# Substitutions in a minibinder against sarcosine oxidase subunit gamma

The target was sarcosine oxidase subunit gamma from an Alphaproteobacteria bacterium.

Target sequence: MTAKGRGSMAELREIDDLSLTILRGGGPEFHAAVSGVLGSGLPETPNTTEMGRALWLGPDEWLVVSDADPAGALEEALEGQHCAIVDVSEARAVLELSGSGVMEVLASGCRLDLDTLRPGSCAQTALARAHVLLEPREDGVWRLYVGRSYAAYARTWLEDAIALQATPSSP

Starting minibinder: MKEKIEEKLKEFSSEELAILYSALIYFSTQPGSIDFDYEDIEYMLEYIEDELSEEEFKLIFIGYSREEKEKVLKKFEEWIKKQ

All structures and binding effects described here were computed, and none was measured.

## Helix 2 and its neighbours

The first variant carried Ile25Thr, in the binder's helix 2. Predicted affinity for the target worsened. Threonine is smaller and more polar than isoleucine, but neither design could be placed reliably on the target, so no contact explained the drop. The starting design remained the current lead.

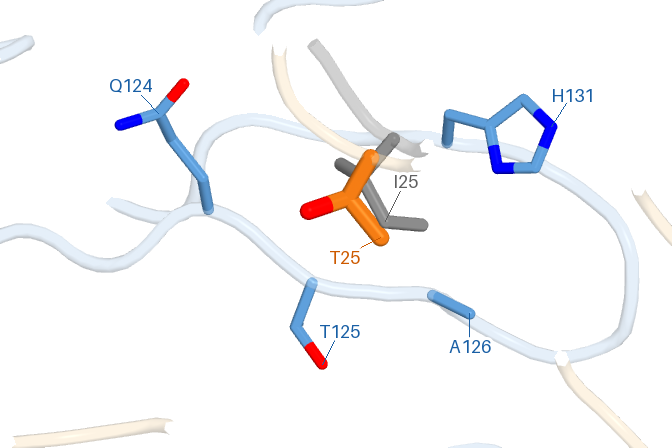
Ile25Thr near target Gln124, Thr125, Ala126 and His131, with the old side chain gray, the new one orange and target residues blue. Only one of the repeated predictions is pictured each time, with dashes for its possible hydrogen bonds; the discussion ignores those that don't recur across predictions.

A variant pairing Glu46Val in helix 3 with Glu54Asp in helix 4 was predicted to bind about as well as the current lead. One substitution removed a charge and the other shortened an acidic side chain. The binding mode stayed uncertain, and neither was kept.

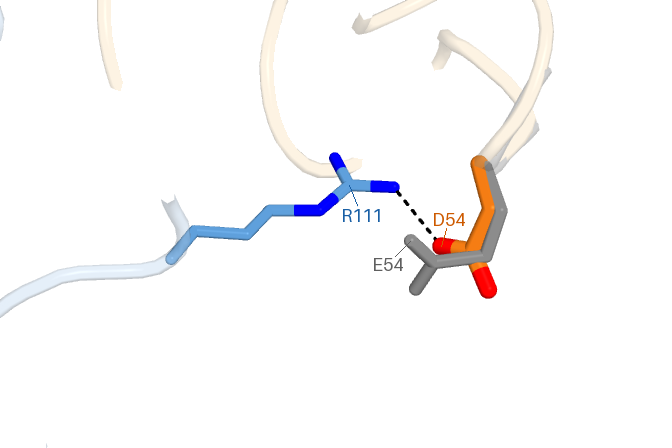
Glu54Asp with target Arg111.

Swapping in Ile25Tyr and Tyr38Trp, the latter in helix 3, gave a weaker binder in the model. Both added aromatic bulk, but without a trustworthy pose there was no telling whether either caused crowding. Both were dropped.

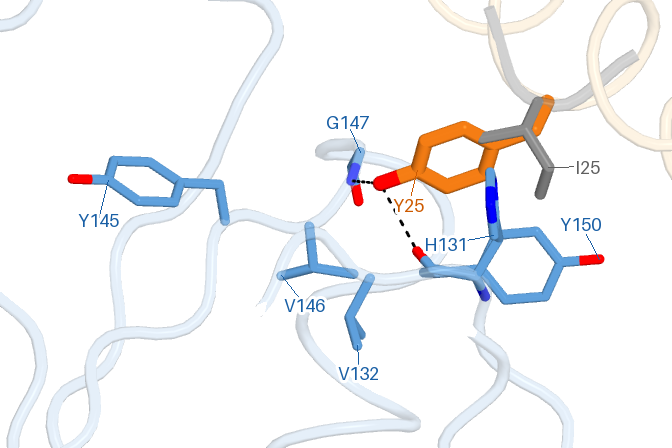
Ile25Tyr near target His131, Tyr145, Gly147 and Tyr150, with the old binder laid onto the new pose.

With Thr29Asn engineered into the loop after helix 2, the binder was predicted to be a tighter partner. A defined pose appeared, in which Asn29 hydrogen-bonded to the backbone of target His131 and Gly147 and rested against that glycine. Asparagine's amide reaches further than threonine's hydroxyl and offers both a donor and an acceptor, which may have suited this exposed backbone. This variant became the current lead.

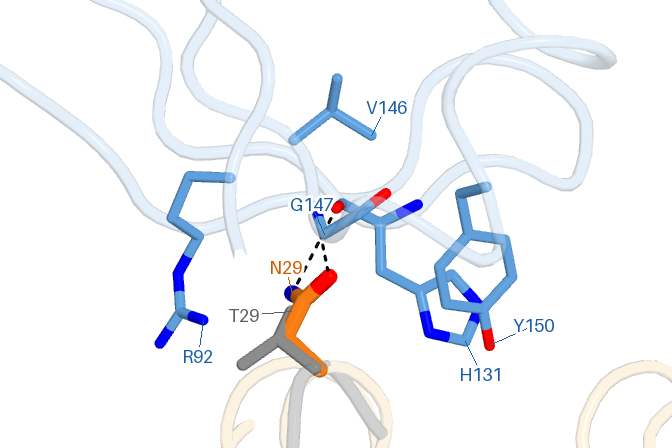
Thr29Asn with target Arg92, His131, Gly147 and Tyr150.

## Helix 3 and the target surface from Gln124 to His131

By the model's reckoning, the variant with Glu39Asp and Glu42Asn, both in helix 3, was a much stronger binder than the current lead. Both glutamates had formed salt bridges with Arg129, in a target loop. The shorter Asp39 kept its bridge, while the neutral Asn42 still lay against the arginine and now hydrogen-bonded to target His131.

Elsewhere, binder Tyr21 gained hydrogen bonds to target Thr125 and the backbone of Ala126, and binder Glu49 settled against target Arg111. Binder Ser28 lost its hydrogen bond to target Tyr150. Shorter side chains may have let the helix seat better, although the substitutions could not be credited separately. Both were carried forward.

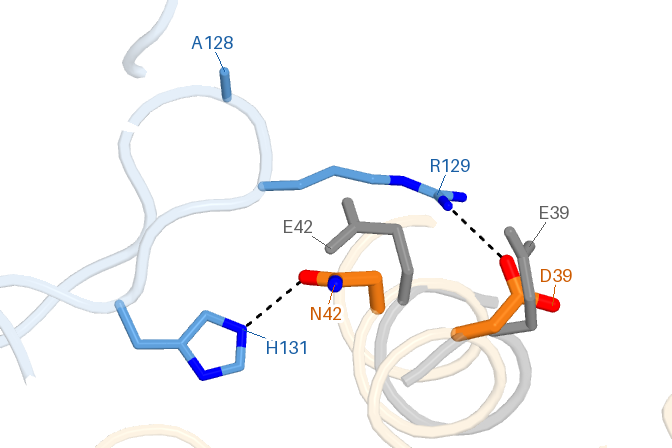
Glu42Asn and Glu39Asp with target Ala128, Arg129 and His131.

Ile25Thr was then compared with this new lead, and its predicted binding was judged far worse. Ile25 had nestled against target Gln124, Thr125, Ala126 and His131, whereas threonine reached only Thr125. Binder Phe61 also lost contact with Thr125. In this background, isoleucine's larger nonpolar surface apparently supported packing that threonine could not maintain, and Ile25 stayed.

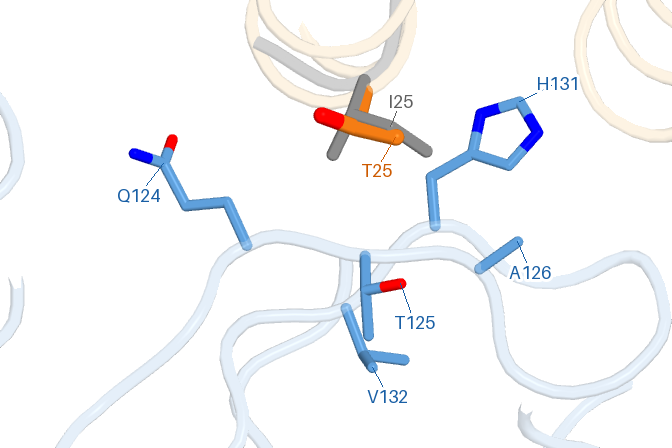
Ile25Thr beside target Gln124, Thr125, Ala126 and His131.

The next variant combined Ser28Leu in the loop with Asn42Glu and Glu46Phe in helix 3. Predicted affinity fell sharply. In the current lead, Ser28 and Asn42 each hydrogen-bonded to target His131, and Glu46 formed a salt bridge with target Arg129. The variant had no dependable pose. Leucine and phenylalanine cannot make those side-chain bonds, which plausibly contributed, but no single substitution could be blamed. The set was discarded.

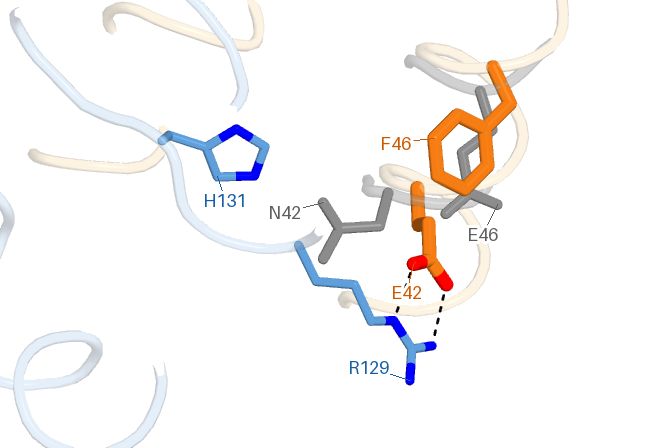
Asn42Glu and Glu46Phe with target Arg129 and His131.

A variant with Asn42Ile, Glu49Tyr and Glu54Met was expected to bind far less avidly than the current lead. Asn42 had bonded to target His131, Glu49 had lain against target Arg111 with a backbone hydrogen bond, and Glu54 had only grazed that arginine. Afterwards the model could not settle on a binding mode. Losing an amide and two acids may have made this face a poor match for the basic residues opposite, and none of the three was kept.

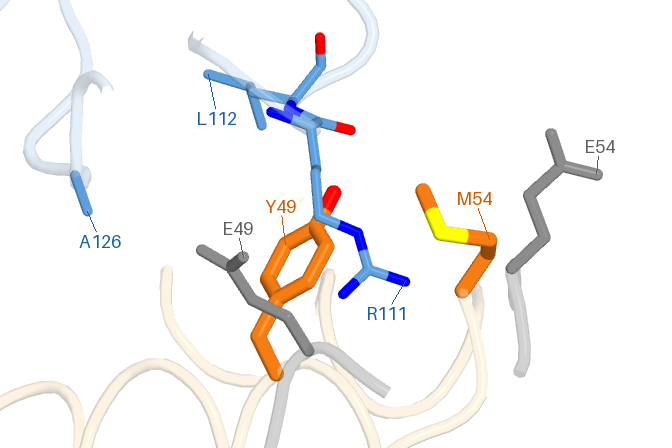
Glu49Tyr and Glu54Met with target Arg111, Leu112 and Ala126.

## The Phe27 loop and helix 4

Swapping in Ile25Thr, Tyr26Asn and Phe61Leu together gave a stronger predicted binder. The substituted residues themselves all touched less of the target. Thr25 again kept only target Thr125. In the loop, Tyr26 had packed against and hydrogen-bonded to target Glu61, while Asn26 merely brushed target Leu57, Glu61 and Gln124. In helix 4, Leu61 retained Phe61's packing on target Leu112 but lost its contact with Thr125 and a backbone hydrogen bond to Asn47.

The gains came at unchanged residues. Binder Phe27 now packed against Leu57 and Leu63 in the target's strands, and binder Tyr21 against target Thr125, though binder Ser28 gave up its bond to target His131. Smaller neighbours probably let Phe27 settle onto that hydrophobic surface. All three substitutions entered the current lead, including a threonine that had been unfavorable alone. Whether it now helped or was simply tolerated remained open.

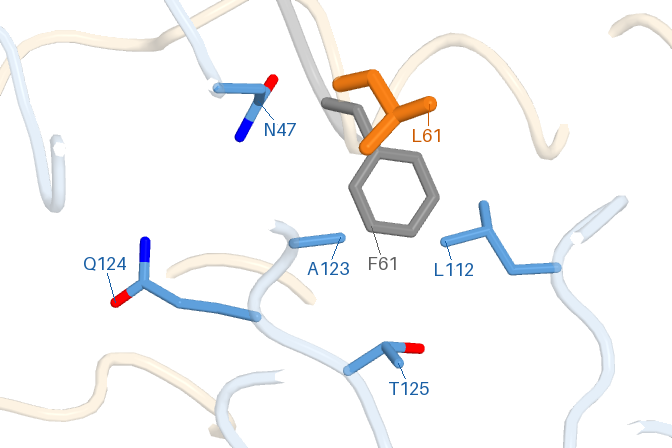
Phe61Leu with target Asn47, Leu112, Gln124 and Thr125.

With Phe57Gly engineered into helix 4, the binder was predicted to be a far looser partner. The ring had covered target Arg111 and Leu112, and glycine made no lasting contact. Binder Leu52 also lost its backbone hydrogen bond to Arg111, and a new salt bridge from binder Asp50 to that arginine did not make up the difference. Lost nonpolar packing was the likely cause, perhaps compounded by glycine's tendency to destabilize helices. Phe57 was retained.

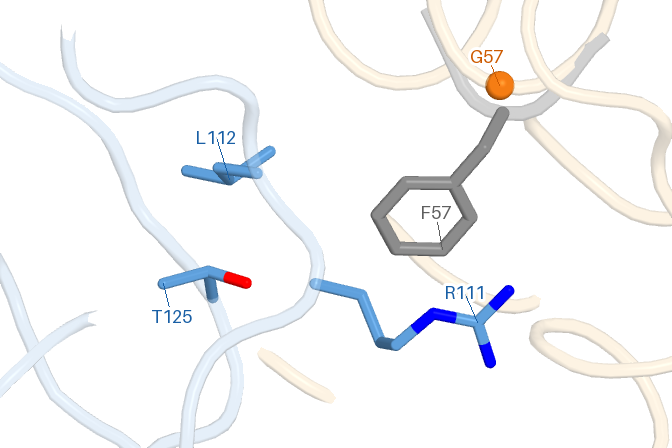
Phe57Gly with target Arg111, Leu112 and Thr125.

By the model's reckoning, the reversion Asn26Tyr made a weaker binder than the current lead. Tyrosine recovered its packing and hydrogen bond with target Glu61, and binder Ser28 and Ile41 picked up contacts with target His131. However, binder Phe27 came away from target Leu57 and Leu63 and lost its backbone hydrogen bond to target Arg92.

This single substitution isolated position 26 and showed that asparagine, which stayed, was preferred in this background. A residue with good contacts of its own can still be costly if, as seemed to happen here, it displaces a more valuable neighbour.

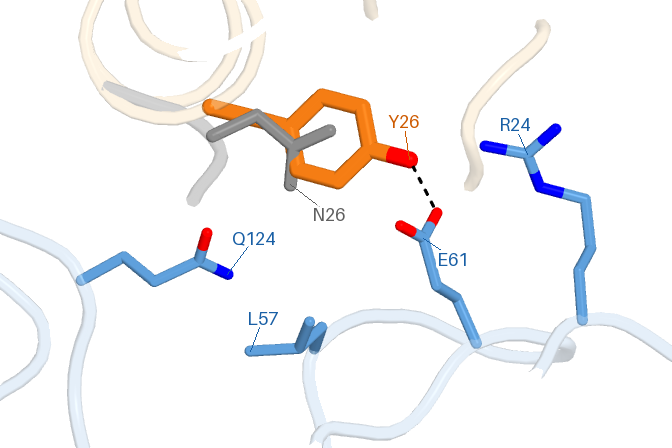
Asn26Tyr with target Arg24, Leu57, Glu61 and Gln124.

## Across the binding face

The variant with Leu45Met and Glu49Asn, both in helix 3, was compared with the current lead, and its predicted binding was judged much worse. Leu45 had packed against target His131, but the more flexible methionine only skimmed His131 and Ala126. Asn49 preserved the packing and backbone hydrogen bond with target Arg111, though without glutamate's negative charge.

Binder Leu24 gained a backbone hydrogen bond to His131, but three links to the target disappeared: Asn42 to His131, Glu46 to Arg129 and Arg66 to Asp60. That spread suggested a shift in how the binder sat, which could not be assigned to either substitution. Neither was kept.

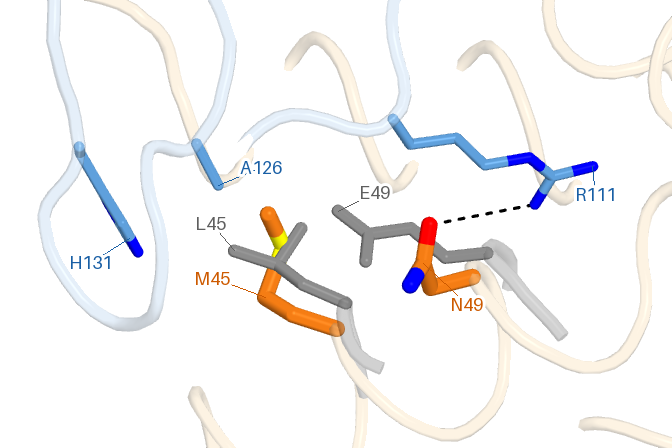
Glu49Asn and Leu45Met with target Arg111, Ala126 and His131.

Another variant combined Tyr21Phe and Leu24Ile in helix 2 with Glu46Tyr in helix 3. Predicted affinity dropped steeply. Phe21 still packed on target Thr125 but lacked the hydroxyl that had bonded to Thr125 and the Ala126 backbone. Tyr46 traded the salt bridge with target Arg129 for no stable contact, while position 24 stayed at the fringe of target His131.

Binder Thr25 gained packing on target Gln124, and binder Asn26 bonded to target Glu61 and Gln124. Yet, as with Asn26Tyr, binder Phe27 lost its hold on target Leu57 and Leu63 and its bond to Arg92. The missing polar bonds and the shifted ring could both have contributed, and the current lead stood.

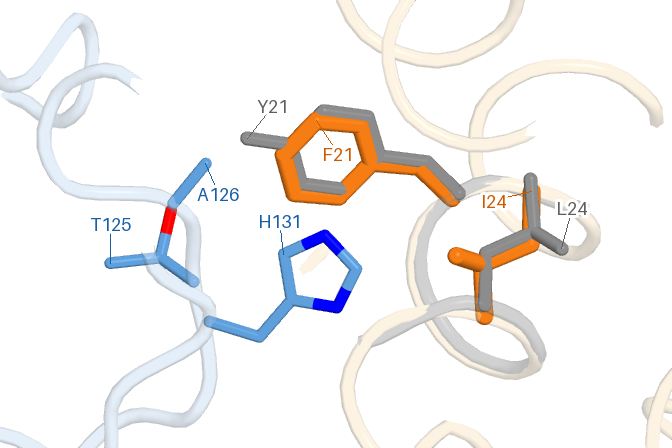
Tyr21Phe and Leu24Ile with target Thr125, Ala126 and His131.

A variant with two loop substitutions, Phe27Leu and Ser53Trp, was expected to bind much less avidly than the current lead. Phe27 had sat among target Leu57, Leu63, Arg92, Gln124, Leu133 and Tyr145, with backbone hydrogen bonds to Arg92 and Gln124. Ser53 had hardly reached target Arg111. The variant could not be positioned with any certainty. Leucine was probably too small to fill the ring's place, although the bulky tryptophan may also have interfered. Both were rejected.

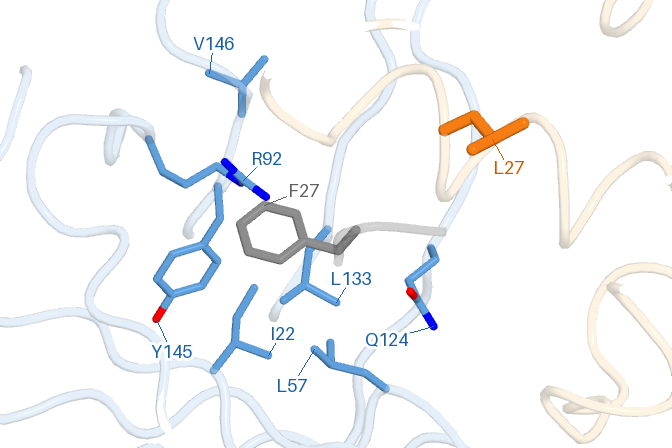
Phe27Leu with target Leu57, Arg92, Gln124, Leu133 and Tyr145, with the variant laid onto the earlier design's pose.

Swapping in Glu46Asp, Leu61Ile and Ser65Gly left a weaker predicted binder. Asp46 kept the salt bridge with target Arg129, Ile61 still packed on target Leu112, and loop position 65 remained in only glancing contact with target Pro59. The contacts did not account for the decline, and the substitutions were not carried forward.

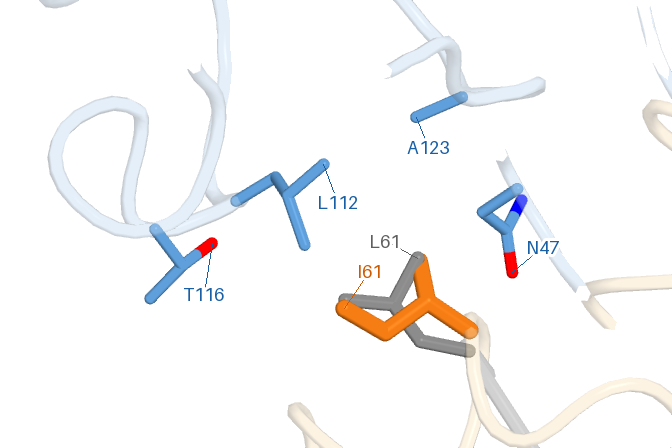
Leu61Ile with target Asn47, Leu112, Thr116 and Ala123.

## What this target wants from a binder

The best design carried Ile25Thr, Tyr26Asn, Thr29Asn, Glu39Asp, Glu42Asn and Phe61Leu. It had a confidently modelled interface and was predicted to bind far better than the start.

Final minibinder: MKEKIEEKLKEFSSEELAILYSALTNFSNQPGSIDFDYDDINYMLEYIEDELSEEEFKLILIGYSREEKEKVLKKFEEWIKKQ

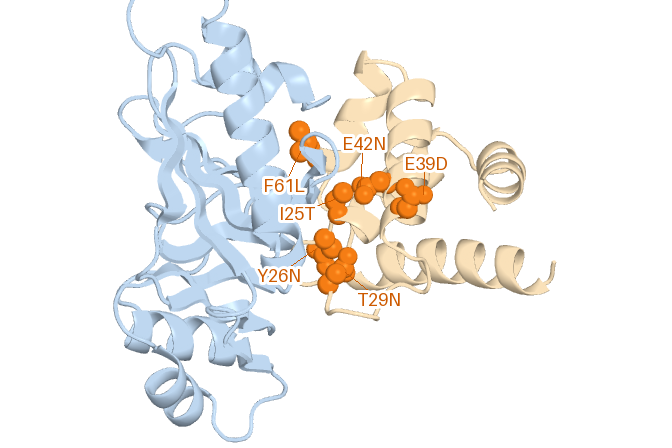
The whole final complex, with the target pale blue, the binder pale orange and side chains that differ from the start as orange spheres.

The predictions favored two hydrophobic anchors. Binder Phe27 filled the strand surface around target Leu57, Leu63, Leu133 and Tyr145, helped by asparagine rather than tyrosine at binder position 26. Binder Phe57, Ile60 and Leu61 covered target Leu112, with Phe57 also lying against Arg111.

Between the anchors, the favored chemistry was largely polar. Binder Asp39 and Glu46 paired with target Arg129, while binder Asn42 and Leu45 gave target His131 a hydrogen bond and a nonpolar contact. Binder Tyr38 packed on both of those residues and on target Tyr150. Binder Tyr21 bonded to target Thr125 and Ala126, and binder Glu49 rested on target Arg111. Binder Asn29, which first brought a defined pose, ended with a backbone hydrogen bond to target Arg92.

The predictions disfavored stripping the ring from position 57, shifting Phe27 off its leucines, and shrinking Ile25 on its own. They also went against variants that shrank Phe27, removed Tyr21's hydroxyl or put hydrophobic residues at positions 42, 46 and 49 of a well-seated binder, though those warnings rested on combined substitutions and were less certain.